Engineer: The target is FabZ, a 3-hydroxyacyl-[acyl-carrier-protein] dehydratase from the Terrabacteria group.

Target sequence: MQYNSNEIMDIIPHRYPFLLVDKIVEIEEGHYAKGIKNISISDAVFQGHFPDNHVYPGVLIVETMAQVGAVAILSTEDNKGKTAYFTSIKSARFLKMVKPGDTLEITSTLKSQKLNIGFASCEAYVEGELVCKAEISFAIGE

Starting minibinder: GDYEIDFDPEASELLKEAAEALKEGDDPTLTVIGSAMAYYAEGFKSDPKYELESILSFLKLMYNYADEKDKENVKIAIEAIEKLLKKLQ

Structure prediction before any mutation:
Amino acid sequence: MQYNSNEIMDIIPHRYPFLLVDKIVEIEEGHYAKGIKNISISDAVFQGHFPDNHVYPGVLIVETMAQVGAVAILSTEDNKGKTAYFTSIKSARFLKMVKPGDTLEITSTLKSQKLNIGFASCEAYVEGELVCKAEISFAIGE
Amino acid sequence: GDYEIDFDPEASELLKEAAEALKEGDDPTLTVIGSAMAYYAEGFKSDPKYELESILSFLKLMYNYADEKDKENVKIAIEAIEKLLKKLQ
């Protein structure tokens, strides 16, 4: 099952320029999702003054991971109409620089959910190499 | 010496100021960005200058699209990051 950007907008509230995930290429509703984010030299993050080194910020990789996870969470019938609230970063490792021309393949896997609190394990790959790994927590609410 | 901001108390304070401002509002994206910046303030060991310049450019875009309640918080974060970048020069 796949979602294009318009279908993602039906599941999560993020809109331009806050919506970062381009598409969902694999999903098991309530369990995990795999998303794509293409890094373009035209991305707004690269429009500022730079000393000739374009690096995509790790904080936006984590935000993209959170958006992929939110699609997995909010795609179930049980969670329709609810909101997923990011609560914390439990851990994050930034292993390789991400640059224009790269495609991020991001997986967000729901590890556990107790009542309205859940945890996700997130990984980002470029050309099969792990570039970022994070564990995040979230709350589901009305 | 080195151009890393590892364990610099003043730089850590500026990162925390930006993080707190971004987390003050209701926007889910600003909250994640603020939480990640708070994580950096705990001594993340990368060269932060390129990261901060990229984050700054993105926040300036977000300022144009933010609701009135979030605009002031985004502005505070932008100003804190600009101060930090000047210290790194």
């Amino acid at each position: 099952m796949q979602y294009n950007s318009n279908e993602i907008m039906d599941i999560i509230p993020h809109r331009y320029p806050f919506l970062l995930v381009d598409k969902i290429v694999e999903i098991e509703e309530g369990h995990y999702a795999k998303g794509i984010k293409n890094i373009s030299i035209s991305d707004a993050v690269f429009q500022g003054h730079f000393p000739d080194n374009h690096v995509y910020p790790g904080v936006l990789i984590v935000e993209t991971m959170a958006q992929v996870g939110a699609v997995a969470i909010l795609s179930t019938e049980d969670n329709k109409g609810k909101t997923a609230y990011f609560t914390s970063i439990k851990s994050a490792r930034f292993l390789k620089m991400v640059k224009p021309g790269d495609t991020l393949e991001i997986t967000s896997t729901l590890k556990s959910q107790k009542l309205n609190i859940g945890f996700a394990s997130c990984e980002a790959y470029v050309e099969g190499e792990l570039v970022c790994k994070a564990e995040i927590s979230f709350a589901i609410g009305e | 010496g080195d151009y890393e901001i590892d364990f610099d108390p003043e730089a850590s304070e500026l990162l925390k100021e930006a993080a707190e401002a971004l987390k003050e509002g209701d926007d889910p994206t600003l909250t994640v960005i603020g939480s990640a910046m708070a994580y950096y303030a705990e001594g993340f060991k990368s060269d932060p200058k390129y990261e901060l310049e990229s984050i700054l450019s993105f926040l300036k875009l977000m300022y144009n699209y933010a609701d009135e309640k979030d605009k002031e918080n985004v502005k505070i974060a932008i100003e804190a990051i600009e101060k930090l970048l000047k210290k790194l020069q």

Analyst: Every structure and binding outcome here is predicted, not measured.

Engineer: Does the binder mutation Glu53Lys make the association less stable?

Analyst: No, predicted stability is about the same. Either side chain, on the binder's third helix, rests against target Phe50, so the sign of the charge seems to matter little here. The starting design remains the template.

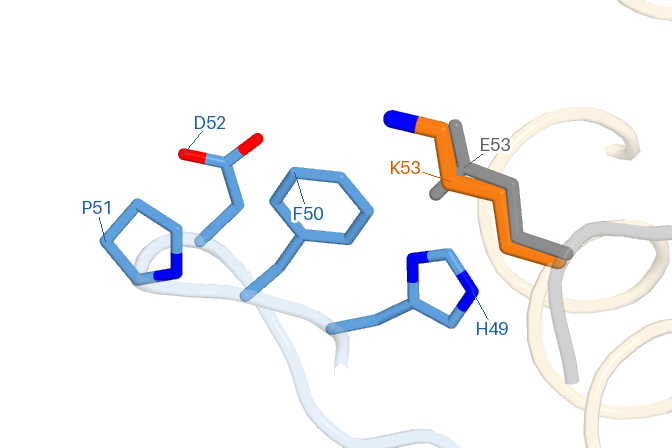
Glu53Lys near target His49, Phe50, Pro51 and Asp52, with the old side chain gray, the new one orange and target residues blue. The close-ups each come from a single predicted structure, whose polar contacts are dashed; the description keeps to bonds found in a majority of the models.

Engineer: True or false: Tyr39Thr/Glu51Ile makes it a weaker binder.

Analyst: True, predicted binding is far weaker, and the variant cannot be placed reliably. In the template, Tyr39 on the second helix lies against target Ile89, Ser91 and Ala92, hydrogen-bonding to the Ala92 backbone. Binder Glu51 touches target Pro57 and bonds to the Gly58 backbone. Threonine is much shorter and isoleucine's side chain cannot hydrogen-bond, so either could be responsible.

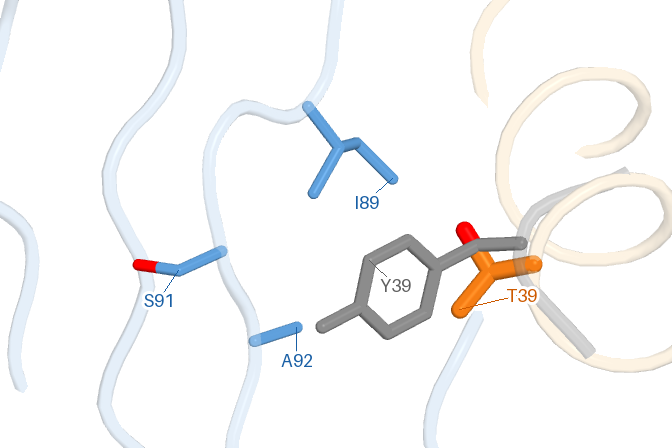
Tyr39Thr, laid onto the template's pose, beside target Ile89, Ser91 and Ala92.

Engineer: Sort Ile33Val/Ser35Met into one of three bins: stronger binder, weaker binder, or no change.

Analyst: Weaker binder, by prediction, with no dependable binding position. In the template's second helix, Ile33 meets target Leu60 and Ser35 meets target Phe86. Shortening the first may loosen a hydrophobic contact, while lengthening the second may cause crowding.

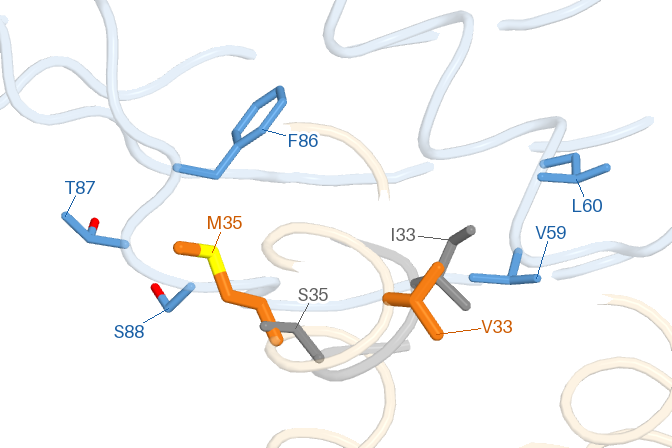
Ser35Met and Ile33Val with target Val59, Leu60, Phe86, Thr87 and Ser88.

Engineer: Assess whether Val32Ile damages binding.

Analyst: It does; predicted binding suffers. Binder Val32, on the second helix, nestles against target Val62, Glu63 and Phe86. Isoleucine keeps Glu63 and Phe86 but loses Val62, which suggests that even an extra methylene disturbs the fit.

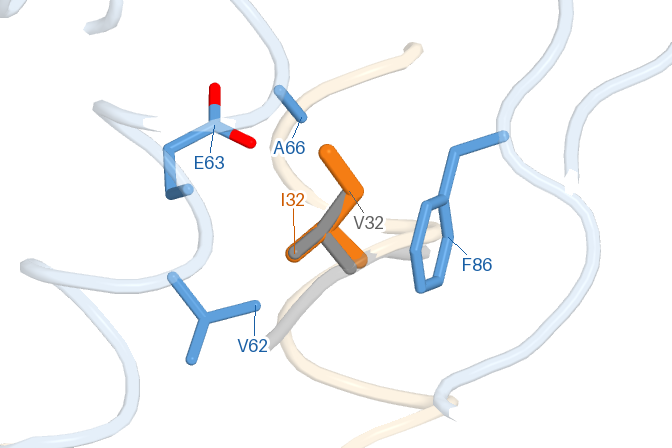
Val32Ile among target Val62, Glu63, Ala66 and Phe86.

Engineer: Does Gly25Ala/Met62Ala make the association less stable?

Analyst: No, the modelled association becomes much more stable, and this becomes the template. Binder position 25 is in a loop, without lasting target contact before or after. Binder position 62, on the third helix, touches target Phe18 as either methionine or alanine.

Elsewhere, binder Ser35 gains target Ile89, binder Tyr50 gains target Val55, and binder Tyr39 moves its hydrogen bond to the target's Ile89 backbone. Binder Pro28 and Leu61 lose target His14 and Ala44, respectively. A smaller residue at 62 may let the helices settle, or alanine may stiffen the loop, but neither mutation can be credited alone.

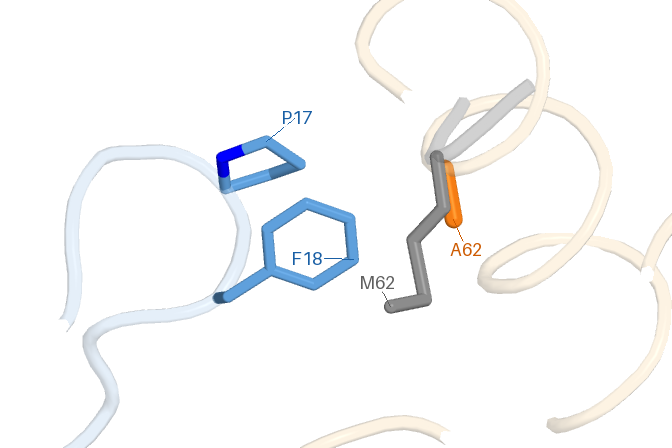
Met62Ala next to target Pro17 and Phe18.

Engineer: True or false: Met37Lys/Ser57Asn weakens binding.

Analyst: True, it is predicted to be much weaker, and its placement is uncertain. The template's Met37 only grazes target Val59, while its Ser57, on the third helix, sits against target Val45. Lysine brings charge near a hydrophobic surface and asparagine adds bulk, and either could be costly.

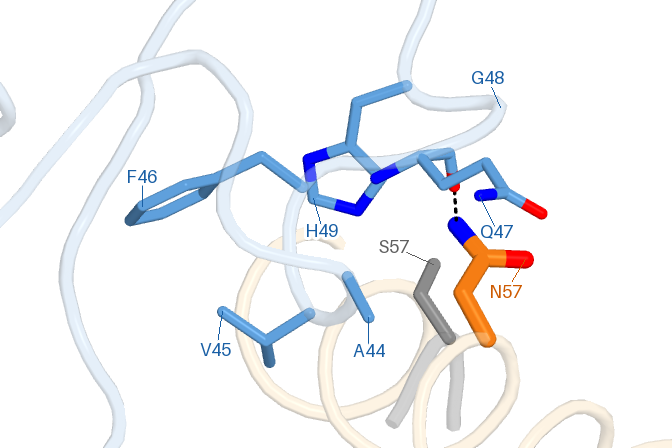
Ser57Asn beside the target stretch from Ala44 to His49.

Engineer: Which bin for Val32Phe: stronger, weaker, or no change?

Analyst: Weaker, by a large predicted margin. The ring still touches target Val62, Glu63 and Phe86, but its neighbours rearrange. Binder Ser35 and Tyr39 trade interactions with target Ile89 for backbone hydrogen bonds to Thr87 and Ala92, and binder Glu51 loses target Val55. The extra bulk probably changes how the helix sits.

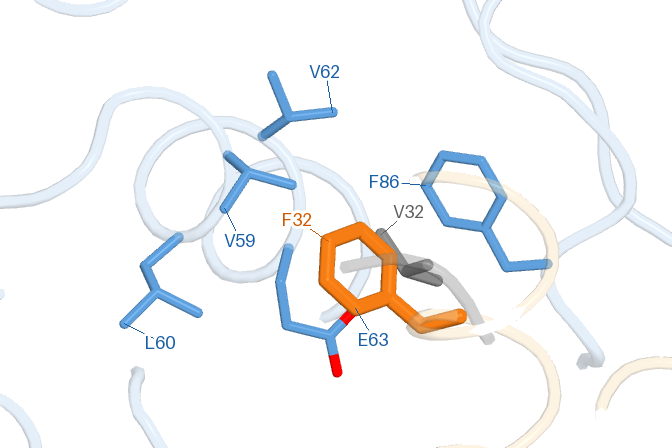
Val32Phe with target Val59, Leu60, Val62, Glu63 and Phe86.

Engineer: Assess whether Gly43Gln/Phe58Met damages binding.

Analyst: It does; computed binding suffers badly, and the binder shifts position. In a binder loop, Gly43 brushes target Phe94, whereas glutamine finds no steady partner. On the third helix, Phe58 fills a hydrophobic patch formed by target Phe18, Val45 and Leu60; methionine instead meets Pro57, Val59 and Leu60. Binder Thr29 also loses its hydrogen bond to target Glu63. The ring may be an anchor, though the loop mutation could contribute.

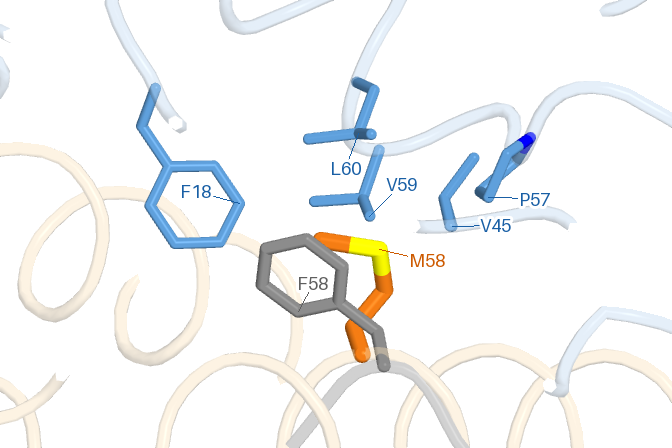
Phe58Met, with the old binder laid onto the new pose, among target Phe18, Val45, Pro57, Val59 and Leu60.

Engineer: Does Ala36Leu/Ser57Glu make the association less stable?

Analyst: Yes, it is predicted to be less stable. Binder Ala36, on the second helix, faces target Val59 and Val62, and leucine also reaches Ile89. Glutamate at 57 extends beyond target Val45 to Gln47 and Gly48. Meanwhile, binder Val32 loses target Val62 and binder Ser35 loses target Ile89, so the larger side chains may gain contacts at their neighbours' expense.

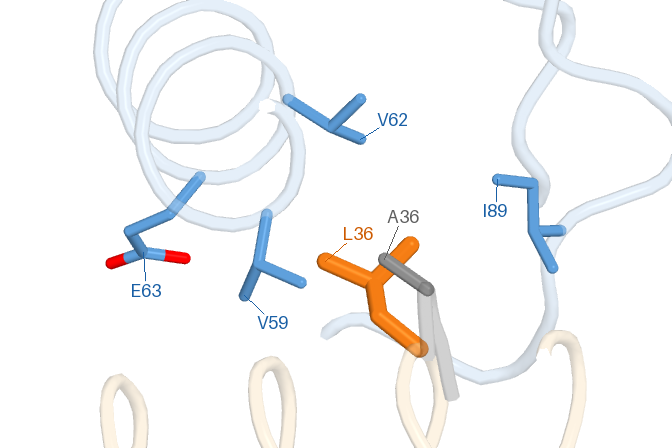
Ala36Leu facing target Val59, Val62, Glu63 and Ile89.

Engineer: True or false: Tyr39Ile makes it a weaker binder.

Analyst: False, it becomes a stronger binder in the prediction, and is the new template. Isoleucine keeps target Ile89 and Ala92, giving up Ser91 and the hydrogen bond to the Ile89 backbone. Binder Ile33 also loses target Val59. The contacts alone don't explain the gain, but a compact hydrophobic side chain may suit these nonpolar strand residues better than a long, polar-tipped ring.

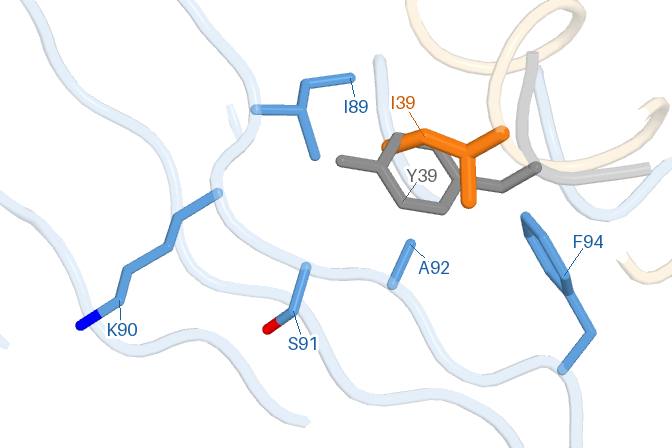
Tyr39Ile against target Ile89, Lys90, Ser91, Ala92 and Phe94.

Engineer: Sort Ser35Leu/Ala36Pro: stronger, weaker, or no change?

Analyst: A far weaker binder is expected, and no convincing docked arrangement emerges. The template's Ser35 lies against target Phe86 and Ile89, and its Ala36 against target Val59 and Val62. Proline lacks the backbone hydrogen a helix needs and may kink it, while leucine may crowd the site.

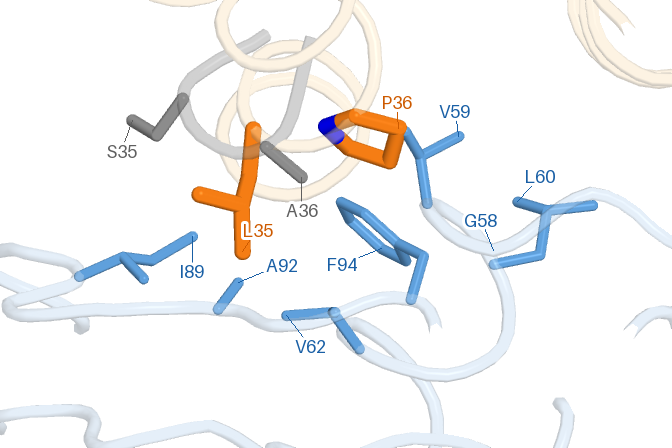
Ser35Leu and Ala36Pro, laid onto the template's pose, near target Val59, Val62, Ile89 and Phe94.

Engineer: Assess whether Tyr40Thr/Ile55Val damages binding.

Analyst: It doesn't; predicted binding holds about level, and the template is unchanged. Binder Tyr40, on the second helix, touches target Phe94, a contact threonine loses. On the third helix, valine at 55 keeps target Pro57 but drops Val59. Both lost contacts appear dispensable, unless the mutations offset each other.

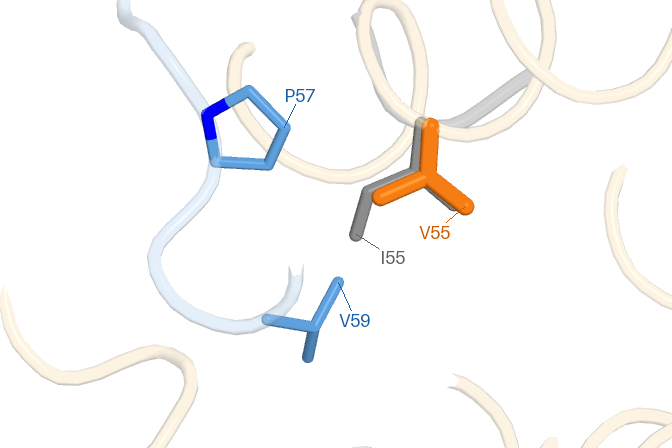
Ile55Val beside target Pro57 and Val59.

Engineer: Does Thr29Glu/Ser57Glu make the association less stable?

Analyst: Yes, computed stability falls. Binder Thr29, early in the second helix, touches target Phe18 and hydrogen-bonds to Glu63. Glutamate bonds to target His14 instead and puts a negative charge close to Glu63, which probably repels it. Binder Glu57 again reaches target Gln47 and Gly48 and may share the blame, having appeared in the earlier weakened pair with Ala36Leu.

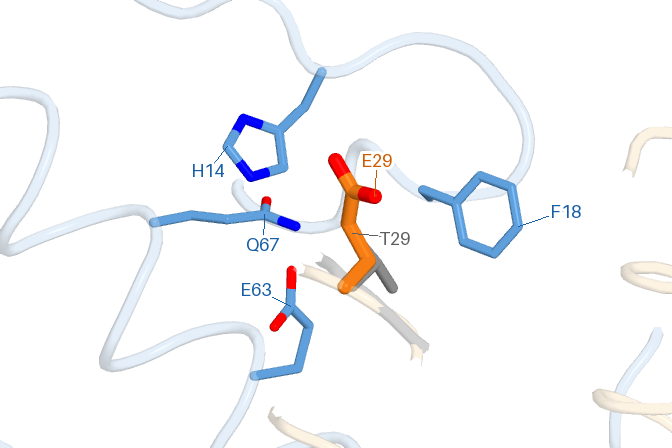
Thr29Glu among target His14, Phe18, Glu63 and Gln67.

Engineer: True or false: Tyr65Leu weakens binding.

Analyst: True, modelled binding is weaker. Both side chains, on the binder's third helix, touch target Tyr16 and Pro17, so the contacts don't account for it. A flat aromatic ring may cover those target rings better than leucine can.

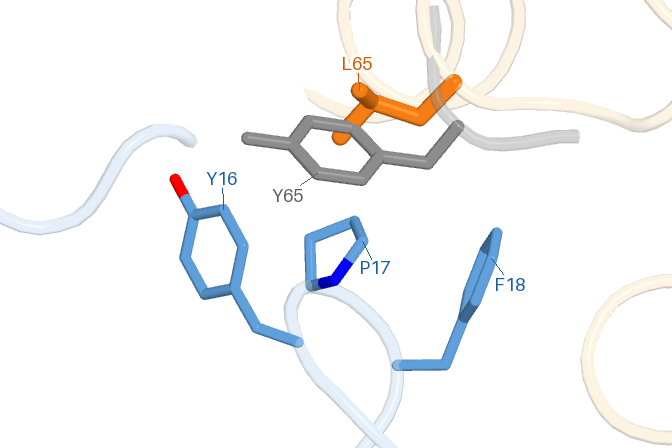
Tyr65Leu beside target Tyr16, Pro17 and Phe18.

Engineer: Where does Leu61Phe belong: stronger, weaker, or no change?

Analyst: With the predicted weaker binders. Binder Leu61, a helical turn before Tyr65, rests on target Pro17. Phenylalanine adds target Tyr16 and Ala44, so lost contact at this position isn't the explanation. Its rigid ring may fit awkwardly between these target loops.

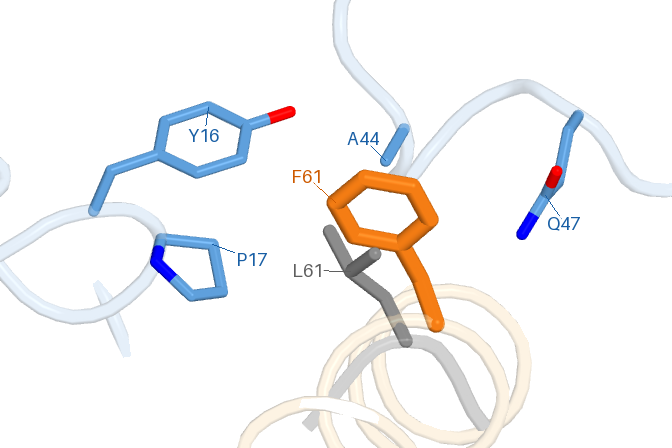
Leu61Phe with target Tyr16, Pro17, Ala44 and Gln47.

Engineer: Assess whether Val32Ala damages binding.

Analyst: It does; predicted binding drops sharply. Alanine retains target Phe86 but no longer reaches Val62 or Glu63. Binder Tyr40 gains target Val59 and a bond to the Gly58 backbone, evidently without compensating. Since isoleucine and phenylalanine also fare worse, this site seems to need valine's size and shape.

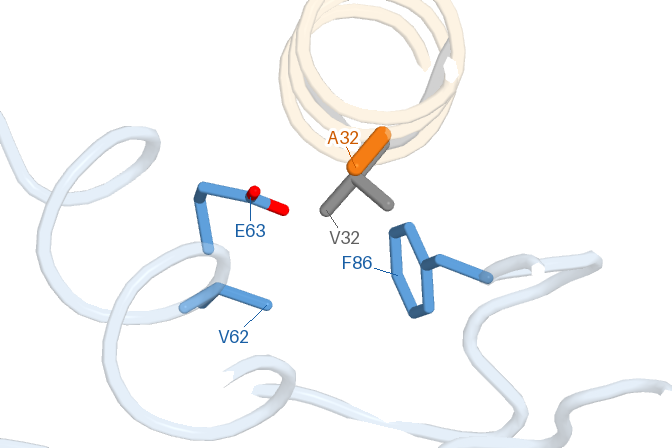
Val32Ala facing target Val62, Glu63 and Phe86.

Engineer: Does Thr29Ile/Ile39Glu make the association less stable?

Analyst: Yes, far less stable by prediction, with no trustworthy picture of the complex. Isoleucine at 29 lacks the hydroxyl that bonds to target Glu63, and glutamate at 39 brings charge to where the template meets nonpolar target Ile89 and Ala92. Either mismatch is a plausible cause.

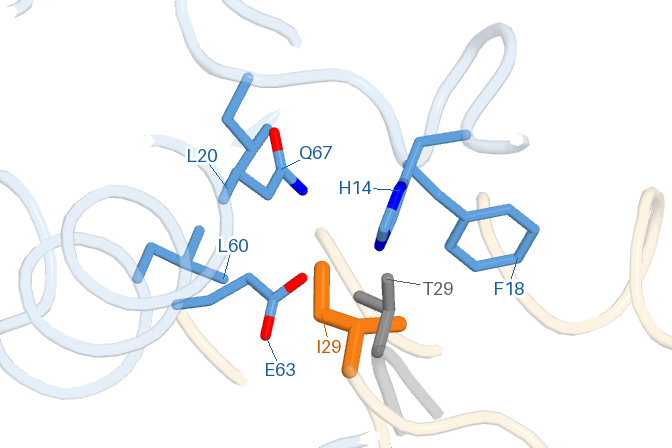
Thr29Ile near target His14, Phe18, Leu20, Leu60, Glu63 and Gln67.

Engineer: True or false: Ala36Val/Ile55Phe makes it a weaker binder.

Analyst: True, it is expected to be much weaker. Valine at 36 adds target Ile89 to Val59 and Val62, while phenylalanine at 55 keeps target Val59 but loses Pro57. Binder Val32 loses target Val62, as it does in the Ala36Leu pair, and binder Ile39 loses target Ala92. Extra bulk at either position may prop the helices away from the target.

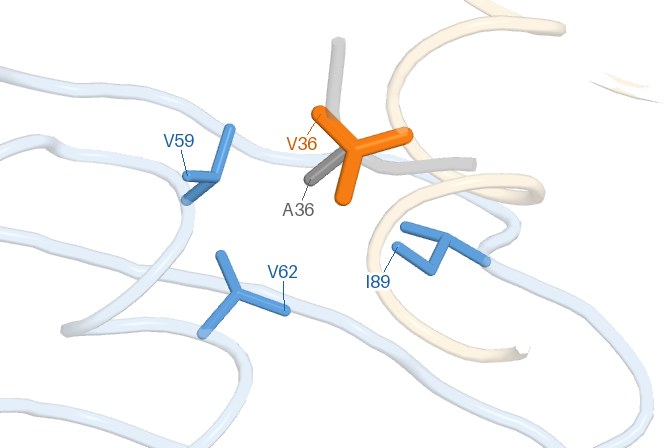
Ala36Val with target Val59, Val62 and Ile89.

Engineer: Sort Thr29Ile/Leu61Glu: stronger, weaker, or no change?

Analyst: A much weaker binder, as modelled. Isoleucine at 29 touches target His14, Phe18 and Glu63 but forfeits the hydrogen bond. Glutamate at 61 keeps target Pro17, adds Ala44 and bonds to Tyr16, though it brings charge into a largely nonpolar spot. Along the second helix, binder Val32, Ser35 and Ile39 lose target Val62, Ile89 and Ala92, respectively. Either mutation could drive this.

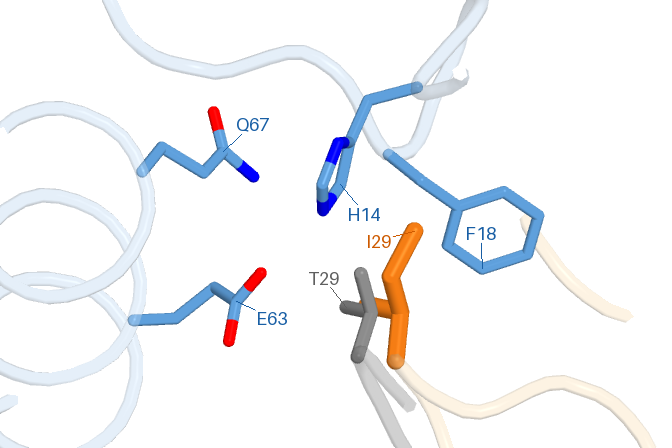
Thr29Ile beside target His14, Phe18, Glu63 and Gln67.

Engineer: Which design comes out best overall?

Analyst: The template carrying Gly25Ala/Tyr39Ile/Met62Ala. It is predicted to bind far better than the starting design, with a confidently modelled interface.

Final sequence: GDYEIDFDPEASELLKEAAEALKEADDPTLTVIGSAMAIYAEGFKSDPKYELESILSFLKLAYNYADEKDKENVKIAIEAIEKLLKKLQ

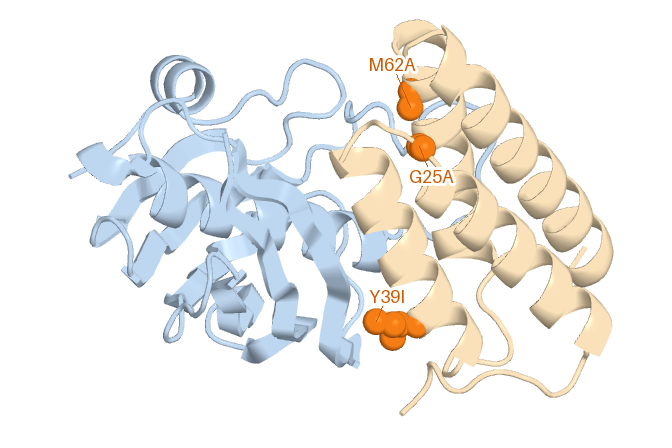
The final complex, with the target pale blue, the binder pale orange and side chains that differ from the start as orange spheres.

Engineer: What does this target want from a binder?

Analyst: The predictions favor two helices fitted closely to a mostly hydrophobic surface. On the binder's second helix, single mutations support valine at 32, against target Val62, Glu63 and Phe86, and isoleucine at 39, against target Ile89 and Ala92. On the third, they support leucine at 61 and tyrosine at 65, over target Pro17 and Tyr16.

Paired mutations give less certain guidance. They favor Thr29 for its hydrogen bond to target Glu63, Phe58 against target Phe18, Val45 and Leu60, and small residues at binder positions 35, 36 and 57. Ala25 and Ala62 are favored together. Binder position 53 accepts either charge, and 40 and 55 tolerate being trimmed together.

The predictions argue against proline within the second helix, negative charge beside target Glu63, charges on the hydrophobic patches, and bulk added for extra contacts, which repeatedly accompanies weaker modelled binding.